# A two-helix minibinder against an Acropora MADF domain-containing protein

Target sequence, possibly one domain of the full protein: MDWTDDHDIALMKEVRIENPFKTKKKTSARAQIWQKIADKLSGVKQPLFKENMSKRSIQDRYILVSDKYKQRMRQEAAASGISPSYSELDQLIEECIGLEKLEDDLRQKDSELSLSKEEKDRESALEIRRVAMENLSQSKKRKEATCEDEVKKKKLRKTGNDTMEYLKEKNLQEAAIREQELKIREQELKLKEDIEKQRIEYMMAMMHQQQELQQQQHQQFQAVMTQQNELMKALILKSNVNKNSF

Starting binder: GEEEKRRQLEAIARRLQVAEDFMALLRRNFRENPGGAAEFHEYMRQLDIAVEQNEEAARAIRAS

Predicted starting complex, target first:
Amino acid sequence: MDWTDDHDIALMKEVRIENPFKTKKKTSARAQIWQKIADKLSGVKQPLFKENMSKRSIQDRYILVSDKYKQRMRQEAAASGISPSYSELDQLIEECIGLEKLEDDLRQKDSELSLSKEEKDRESALEIRRVAMENLSQSKKRKEATCEDEVKKKKLRKTGNDTMEYLKEKNLQEAAIREQELKIREQELKLKEDIEKQRIEYMMAMMHQQQELQQQQHQQFQAVMTQQNELMKALILKSNVNKNSF
Amino acid sequence: GEEEKRRQLEAIARRLQVAEDFMALLRRNFRENPGGAAEFHEYMRQLDIAVEQNEEAARAIRAS
Repeated sequence: MDWTDDHDIALMKEVRIENPFKTKKKTSARAQIWQKIADKLSGVKQPLFKENMSKRSIQDRYILVSDKYKQRMRQEAAASGISPSYSELDQLIEECIGLEKLEDDLRQKDSELSLSKEEKDRESALEIRRVAMENLSQSKKRKEATCEDEVKKKKLRKTGNDTMEYLKEKNLQEAAIREQELKIREQELKLKEDIEKQRIEYMMAMMHQQQELQQQQHQQFQAVMTQQNELMKALILKSNVNKNSF
Repeated sequence: GEEEKRRQLEAIARRLQVAEDFMALLRRNFRENPGGAAEFHEYMRQLDIAVEQNEEAARAIRAS
């Protein structure tokens, strides 16, 4: 398929919307997002895409287009003079590259925080498991001693009583395991919530910083242009006076 | 006459230096943070036009 600018615009719009970068590289979750993008583009009627576009084809095109844009911007930043025109496609590519960088930075921070919390939670989970195993061991010791005394006194009903004691012990063990599993799941959900909250806070802080920098640059631009325009006005007036004073 | 022409050319030179310094700042900022390419290209376009106009004015003053 020959990729036109209209195809690239549609691709970059879907990449921005679906945001495959919020997931780790080389995971099934990221692959699923790229497949979703491919499926959505296959349904687009204008421009028309190749039927059954693969996620690899879409991914390769994104990488190619974004890498060419980065190289062009490096060349333009180094050169003096007139810049080429800036298109809608250029803006979309820049937004996707910025989103990718932001999500990579957030993931690095989340990974560092998650490793610290995971270590604490693993230590807590190991202590919970140790205490649970200790309690089961204490319960077995007490029940074995009790069962031995009851077996000696009530040997005739040994089979029925032993079955009931086994079922009670199994039920208690199963309840303890279920309780431990619920605590671990609760800790995992809280960890996910904390990471997501910090990810949002970091993204908002970075967006505010970017906005402030853009505002400062715009104010400087306006001041320079005002100076240039007033200089031109003054020089036109003085040039007219010089012509008249031949 | 000649003294006023010299003053005009010096004023143009100072203002051109301000514009060139700001264009260098814009290039550096864009190189370090590619976000805002639309604003960068538009700012560079308008500054290029303003610089060209001031250089043309300087040439006209020298020729008079």

The target was a MADF domain-containing protein from the coral Acropora, and the binder had 64 residues, forming two helices joined by a short loop. Both helices lay along a helical stretch of the target from Gln217 to Lys238, where Phe221, Val224, Met225, Leu231 and Leu235 offered nonpolar surface among glutamines. The loop and its neighbours met a second patch around target Met73, Tyr86 and Glu94.

All structures and binding outcomes here were computed, and none was tested by experiment. Each variant carried one substitution and was compared with the current lead, initially the starting binder.

## The loop between the helices

Pro34Asn replaced a loop proline that only grazed target Glu94. With it applied, predicted binding was reduced, and the variant could not be placed reliably on the target. So faint a contact hardly explained the loss, but proline's rigid ring may have helped shape the turn.

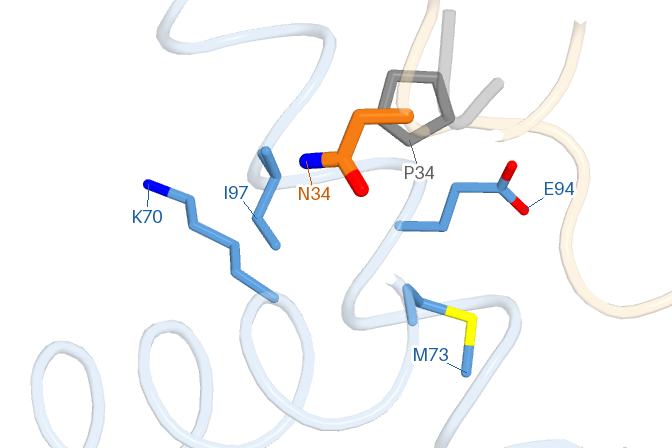
Pro34Asn laid onto the earlier pose near target Met73 and Glu94, with the old side chain gray, the new one orange and target residues blue. Dashes in these pictures mark polar contacts in a single prediction; the text follows the consensus of the predictions, so the two can differ.

Gly35Ser added a side chain where the binder's backbone had hydrogen-bonded to target Glu94. It had essentially no effect on predicted binding and was not kept. The binder shifted, and Ser35 hydrogen-bonded to target Gln210 and Gln214, while binder Phe30 left Met73 and Ala37 lost its contact with Tyr86 and its bond to Glu94. The gains and losses apparently balanced.

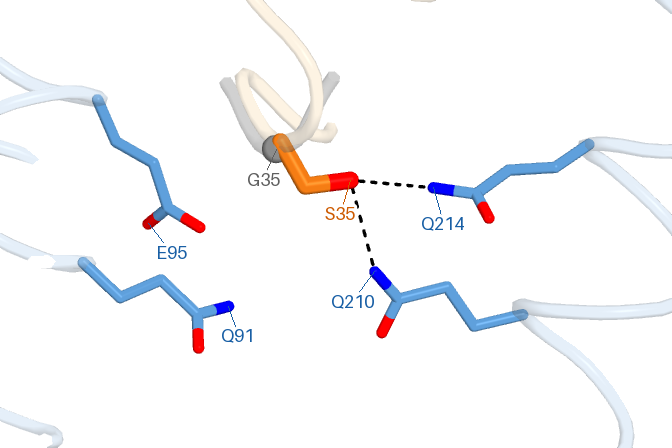
Gly35Ser with target Gln91, Glu95, Gln210 and Gln214.

## The face along target Gln217 to Leu231

Ala50Ile enlarged a helix 2 residue that rested against target Met225 and Gln228. The variant's predicted grip was looser than before, and no dependable binding arrangement emerged. The helices probably approached too closely here to admit a branched side chain.

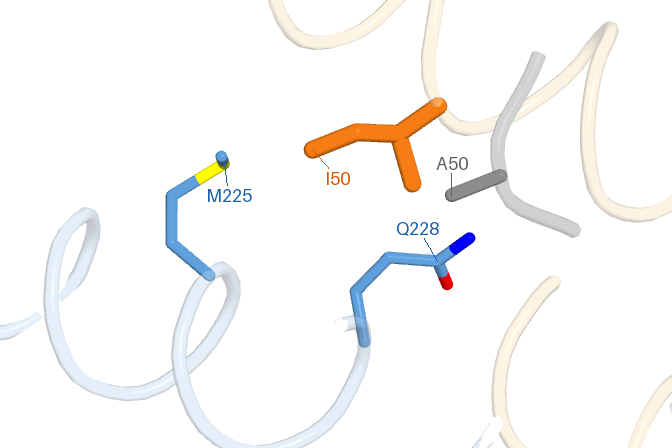
Ala50Ile with target Met225 and Gln228.

Phe22Val shrank a helix 1 residue whose ring lay against target Gln220, Phe221 and Val224. With this substitution, modelled binding was weakened, and the binder's position became uncertain. Valine was likely too short to cover that patch, and it also favors helices less.

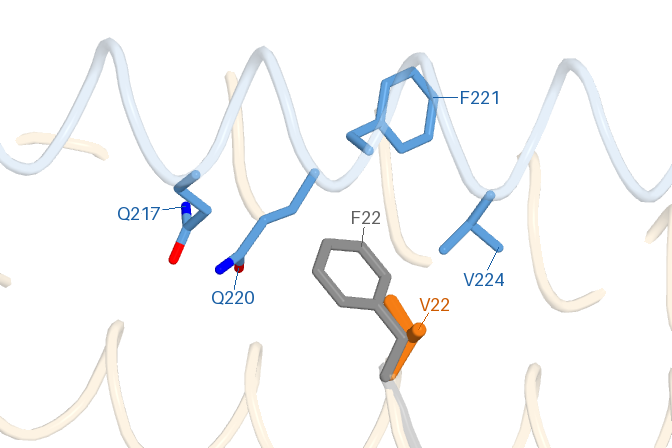
Phe22Val laid onto the earlier pose, with target Gln217, Gln220, Phe221 and Val224.

Arg15Gln removed a charge from helix 1, where the arginine had leaned on target Gln227 and Leu231 and made a backbone hydrogen bond with Gln228. It greatly improved predicted binding, and the variant became the current lead. Gln15 packed against all three residues and hydrogen-bonded to the backbone of target Val224. As the binder shifted, its Val18 met Val224 and its Gln53 bonded to Gln228, although Phe30 and Ala37 gave up the same contacts as in Gly35Ser. A shorter, neutral amide probably fitted this uncharged surface better and let the helices settle together.

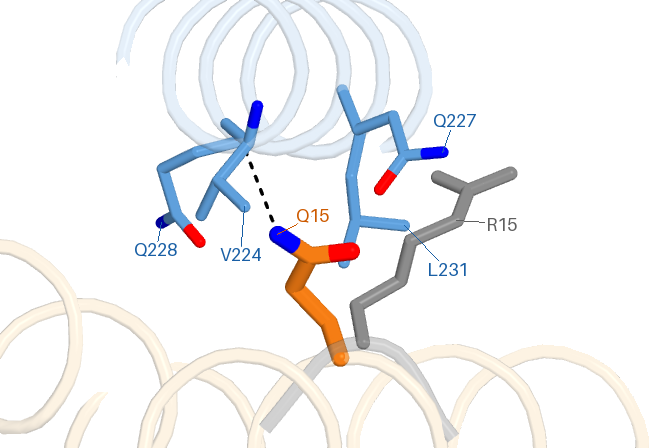
Arg15Gln with target Val224, Gln227, Gln228 and Leu231.

Tyr43Asn replaced a helix 2 ring that packed against target Phe221 and hydrogen-bonded to His218. The variant's computed hold was looser than the current lead's, so tyrosine stayed. Asn43 still touched Phe221, but the His218 bond disappeared, as did the bond from binder Gln15 to Val224. The shift also brought binder Arg27 to target Gln91 and Glu95, close to the like-charged Arg16. A small polar side chain was probably a poor partner for Phe221.

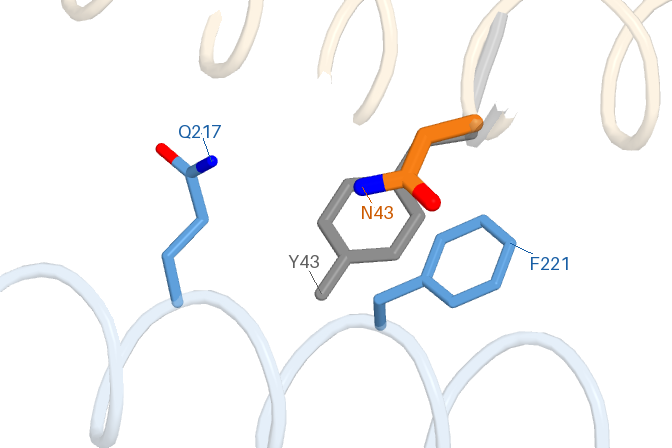
Tyr43Asn with target Gln217 and Phe221.

## Along helix 2

Ala37His put a ring at the start of helix 2, where alanine sat against target Glu94 and Glu95. With it in place, predicted binding was maintained, and the current lead stood. In a shifted pose, His37 reached target Met73, Tyr86 and Glu94, with a backbone hydrogen bond to the last. Binder Phe30 regained Met73, and His41 touched Pro84. Contacts on this patch seemed to offer no net advantage.

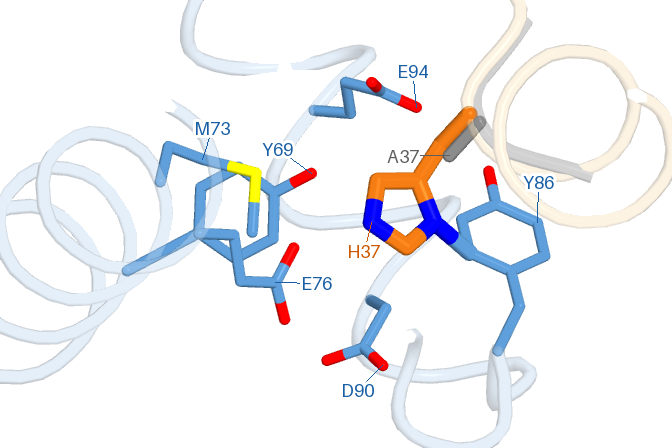
Ala37His with target Met73, Tyr86 and Glu94.

Glu52Arg reversed the charge of a helix 2 residue that had no lasting contact with the target. Introduced into the current lead, it strongly improved predicted binding and was carried forward alongside Arg15Gln. Arg52 formed a salt bridge with target Glu14. The binder moved, and its Arg27 packed against Gln91 and formed a salt bridge with Glu95, despite lying near target Arg16. Offering Glu14 an opposite charge in place of a like one plausibly anchored helix 2 to another part of the target.

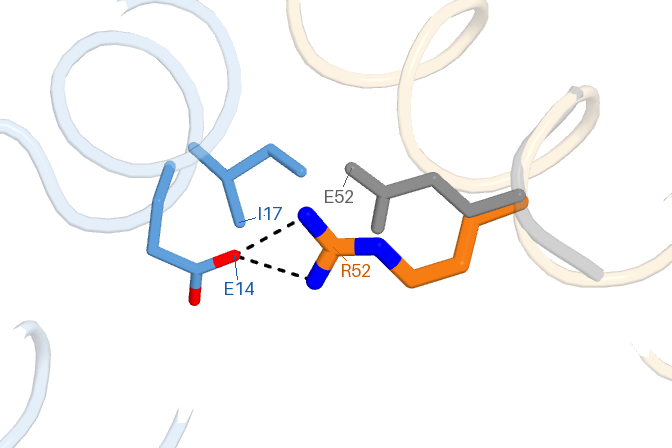
Glu52Arg with target Glu14 and Ile17.

Asn54Asp turned an amide that hydrogen-bonded to target Gln228 into a carboxylate. The variant's predicted grip was no tighter or looser than before, and asparagine was retained. Asp54 kept the bond, presumably because either side chain can accept one from glutamine.

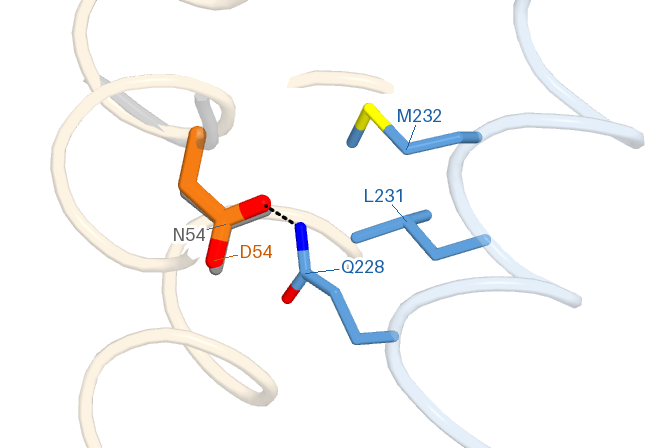
Asn54Asp with target Gln228, Leu231 and Met232.

Gln53Lys changed the adjacent binder residue, also a hydrogen-bond partner of target Gln228. With lysine there, modelled binding held steady, and the substitution was left behind. Lys53 only brushed Gln228 and Met232, suggesting that this bond was dispensable while neighbouring residues engaged Gln228.

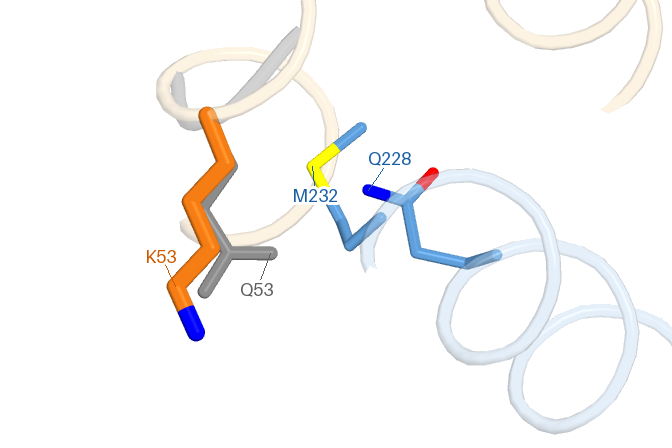
Gln53Lys with target Gln228 and Met232.

## Helix 1 and the adjoining loop

Asn29Arg lengthened a residue near the end of helix 1 that hydrogen-bonded to target Gln217. It made no appreciable difference to predicted binding and was not adopted. Arg29 bonded to Gln220 instead, apparently an even trade between two glutamines a helical turn apart.

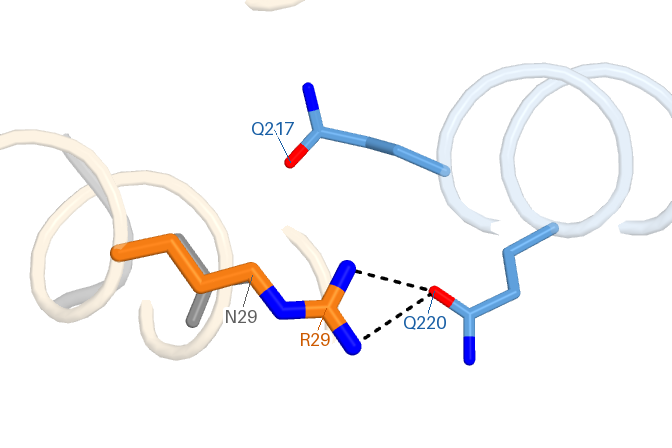
Asn29Arg with target Gln217 and Gln220.

Gly36Ala added a methyl group at a loop position that by then had no consistent target contact. The variant's computed hold matched the current lead's, and glycine remained. Ala36 just skimmed target Gln214, probably burying too little surface to matter.

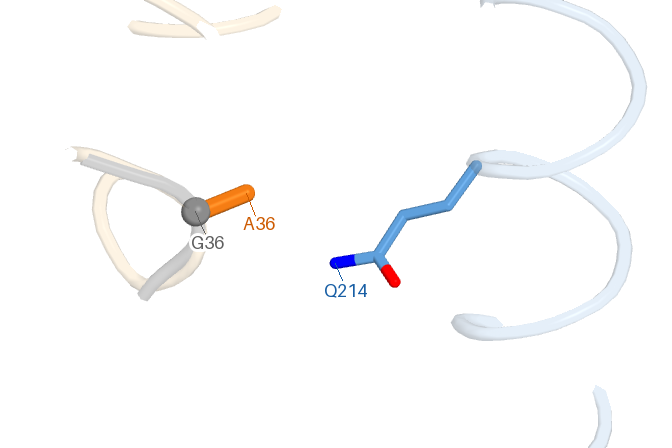
Gly36Ala with target Gln214.

Glu4Lys reversed a charge at the start of helix 1, where glutamate formed a salt bridge with target Lys238. With it applied, predicted binding was preserved, and the current lead did not change. Lys4 hydrogen-bonded to target Asn242 instead. At this edge of the interface, the salt bridge seemed to be replaceable.

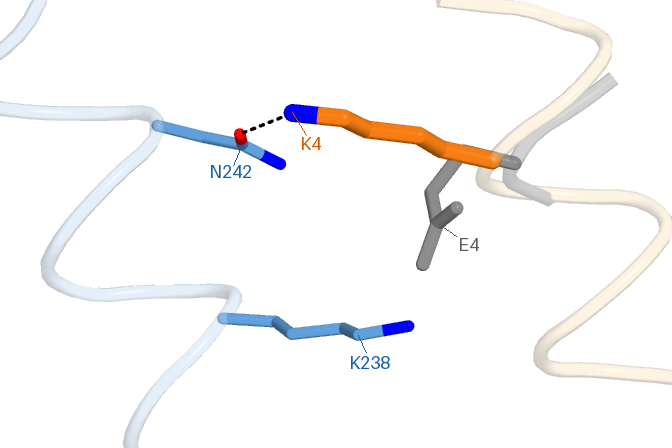
Glu4Lys with target Lys238 and Asn242.

Val18Leu enlarged a helix 1 side chain that rested on target Val224. It left modelled binding much as it was and was not taken up. Leu18 met the same valine, so the extra carbon appeared to fit without finding a new partner.

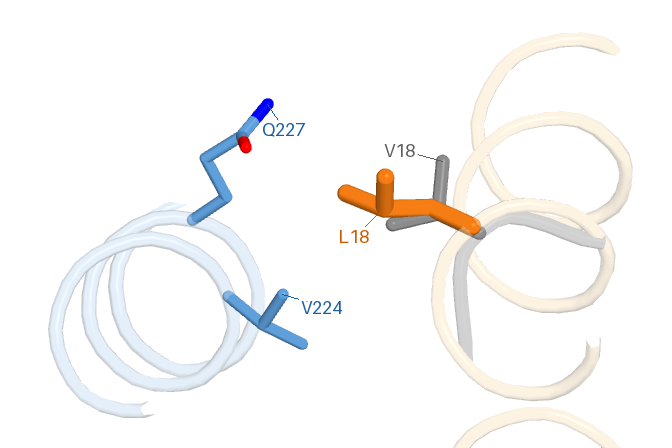
Val18Leu with target Val224 and Gln227.

## The near half of helix 2

Met44Leu replaced a flexible nonpolar side chain lying against target Arg16. The variant's predicted grip was about as tight as before, and methionine stayed. Leu44 touched both Arg16 and Glu95, and binder Arg45 hydrogen-bonded to the backbone of target Ile17. However, binder Phe40 lost Glu95 and Tyr43 lost Gln217, which may have offset those gains.

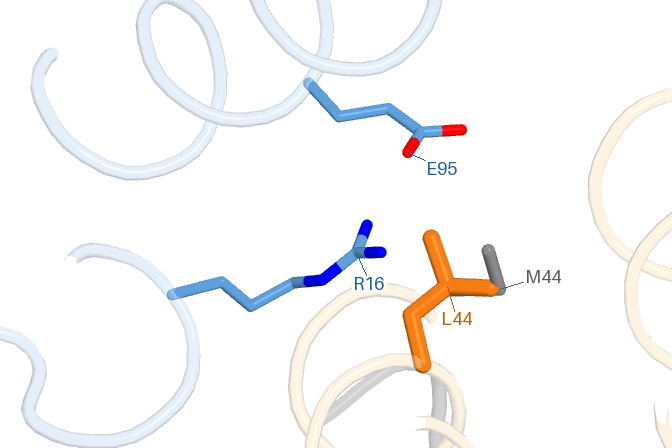
Met44Leu with target Arg16 and Glu95.

Tyr43Leu returned to the binder's tyrosine, which now packed against target Gln217, His218 and Phe221 and hydrogen-bonded to His218. With leucine there, predicted binding was maintained, and the current lead was kept. Leu43 touched only Phe221, which binder Leu47 now also reached. Both leucine and asparagine gave up the His218 bond, yet only asparagine lowered predicted binding. This suggested that nonpolar bulk against Phe221 mattered more than the bond, although the two were tried in different leads.

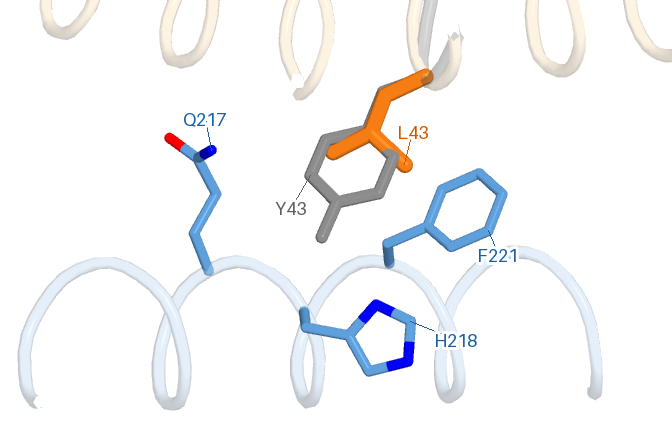
Tyr43Leu with target Gln217, His218 and Phe221.

## The assembled interface

The best design combined Arg15Gln and Glu52Arg. It was predicted to bind far better than the starting binder, with a confidently modelled interface.

Final sequence: GEEEKRRQLEAIARQLQVAEDFMALLRRNFRENPGGAAEFHEYMRQLDIAVRQNEEAARAIRAS

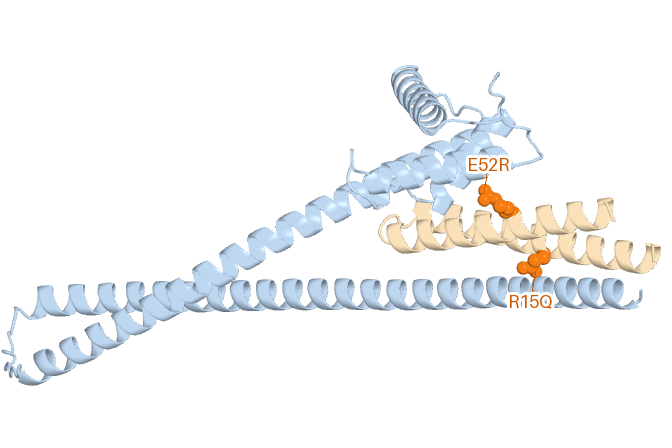
The whole final complex, with the target pale blue, the binder pale orange and the substituted side chains Gln15 and Arg52 as orange spheres.

## What the predictions favored at this site

Against the target's long helix, the predictions favored a large ring at binder position 22, covering Gln220, Phe221 and Val224, and a side chain with nonpolar bulk, tyrosine or leucine, at 43 against Phe221. They preferred neutral glutamine to arginine at 15, within reach of the Val224 backbone, and small alanine at 50 beside Gln228.

On the adjoining surface, they favored a positive charge at binder position 52, opposite target Glu14. The final model also paired binder Asp48 with target Arg16 and binder Arg27 with target Glu95, though neither binder residue was varied.

The substitutions to avoid, by these predictions, were valine at 22, asparagine at 43, isoleucine at 50 and asparagine in place of the loop's Pro34. Binder positions 4, 18, 29, 35, 36, 37, 44, 53 and 54 each tolerated the one alternative tried, with no clear predicted gain.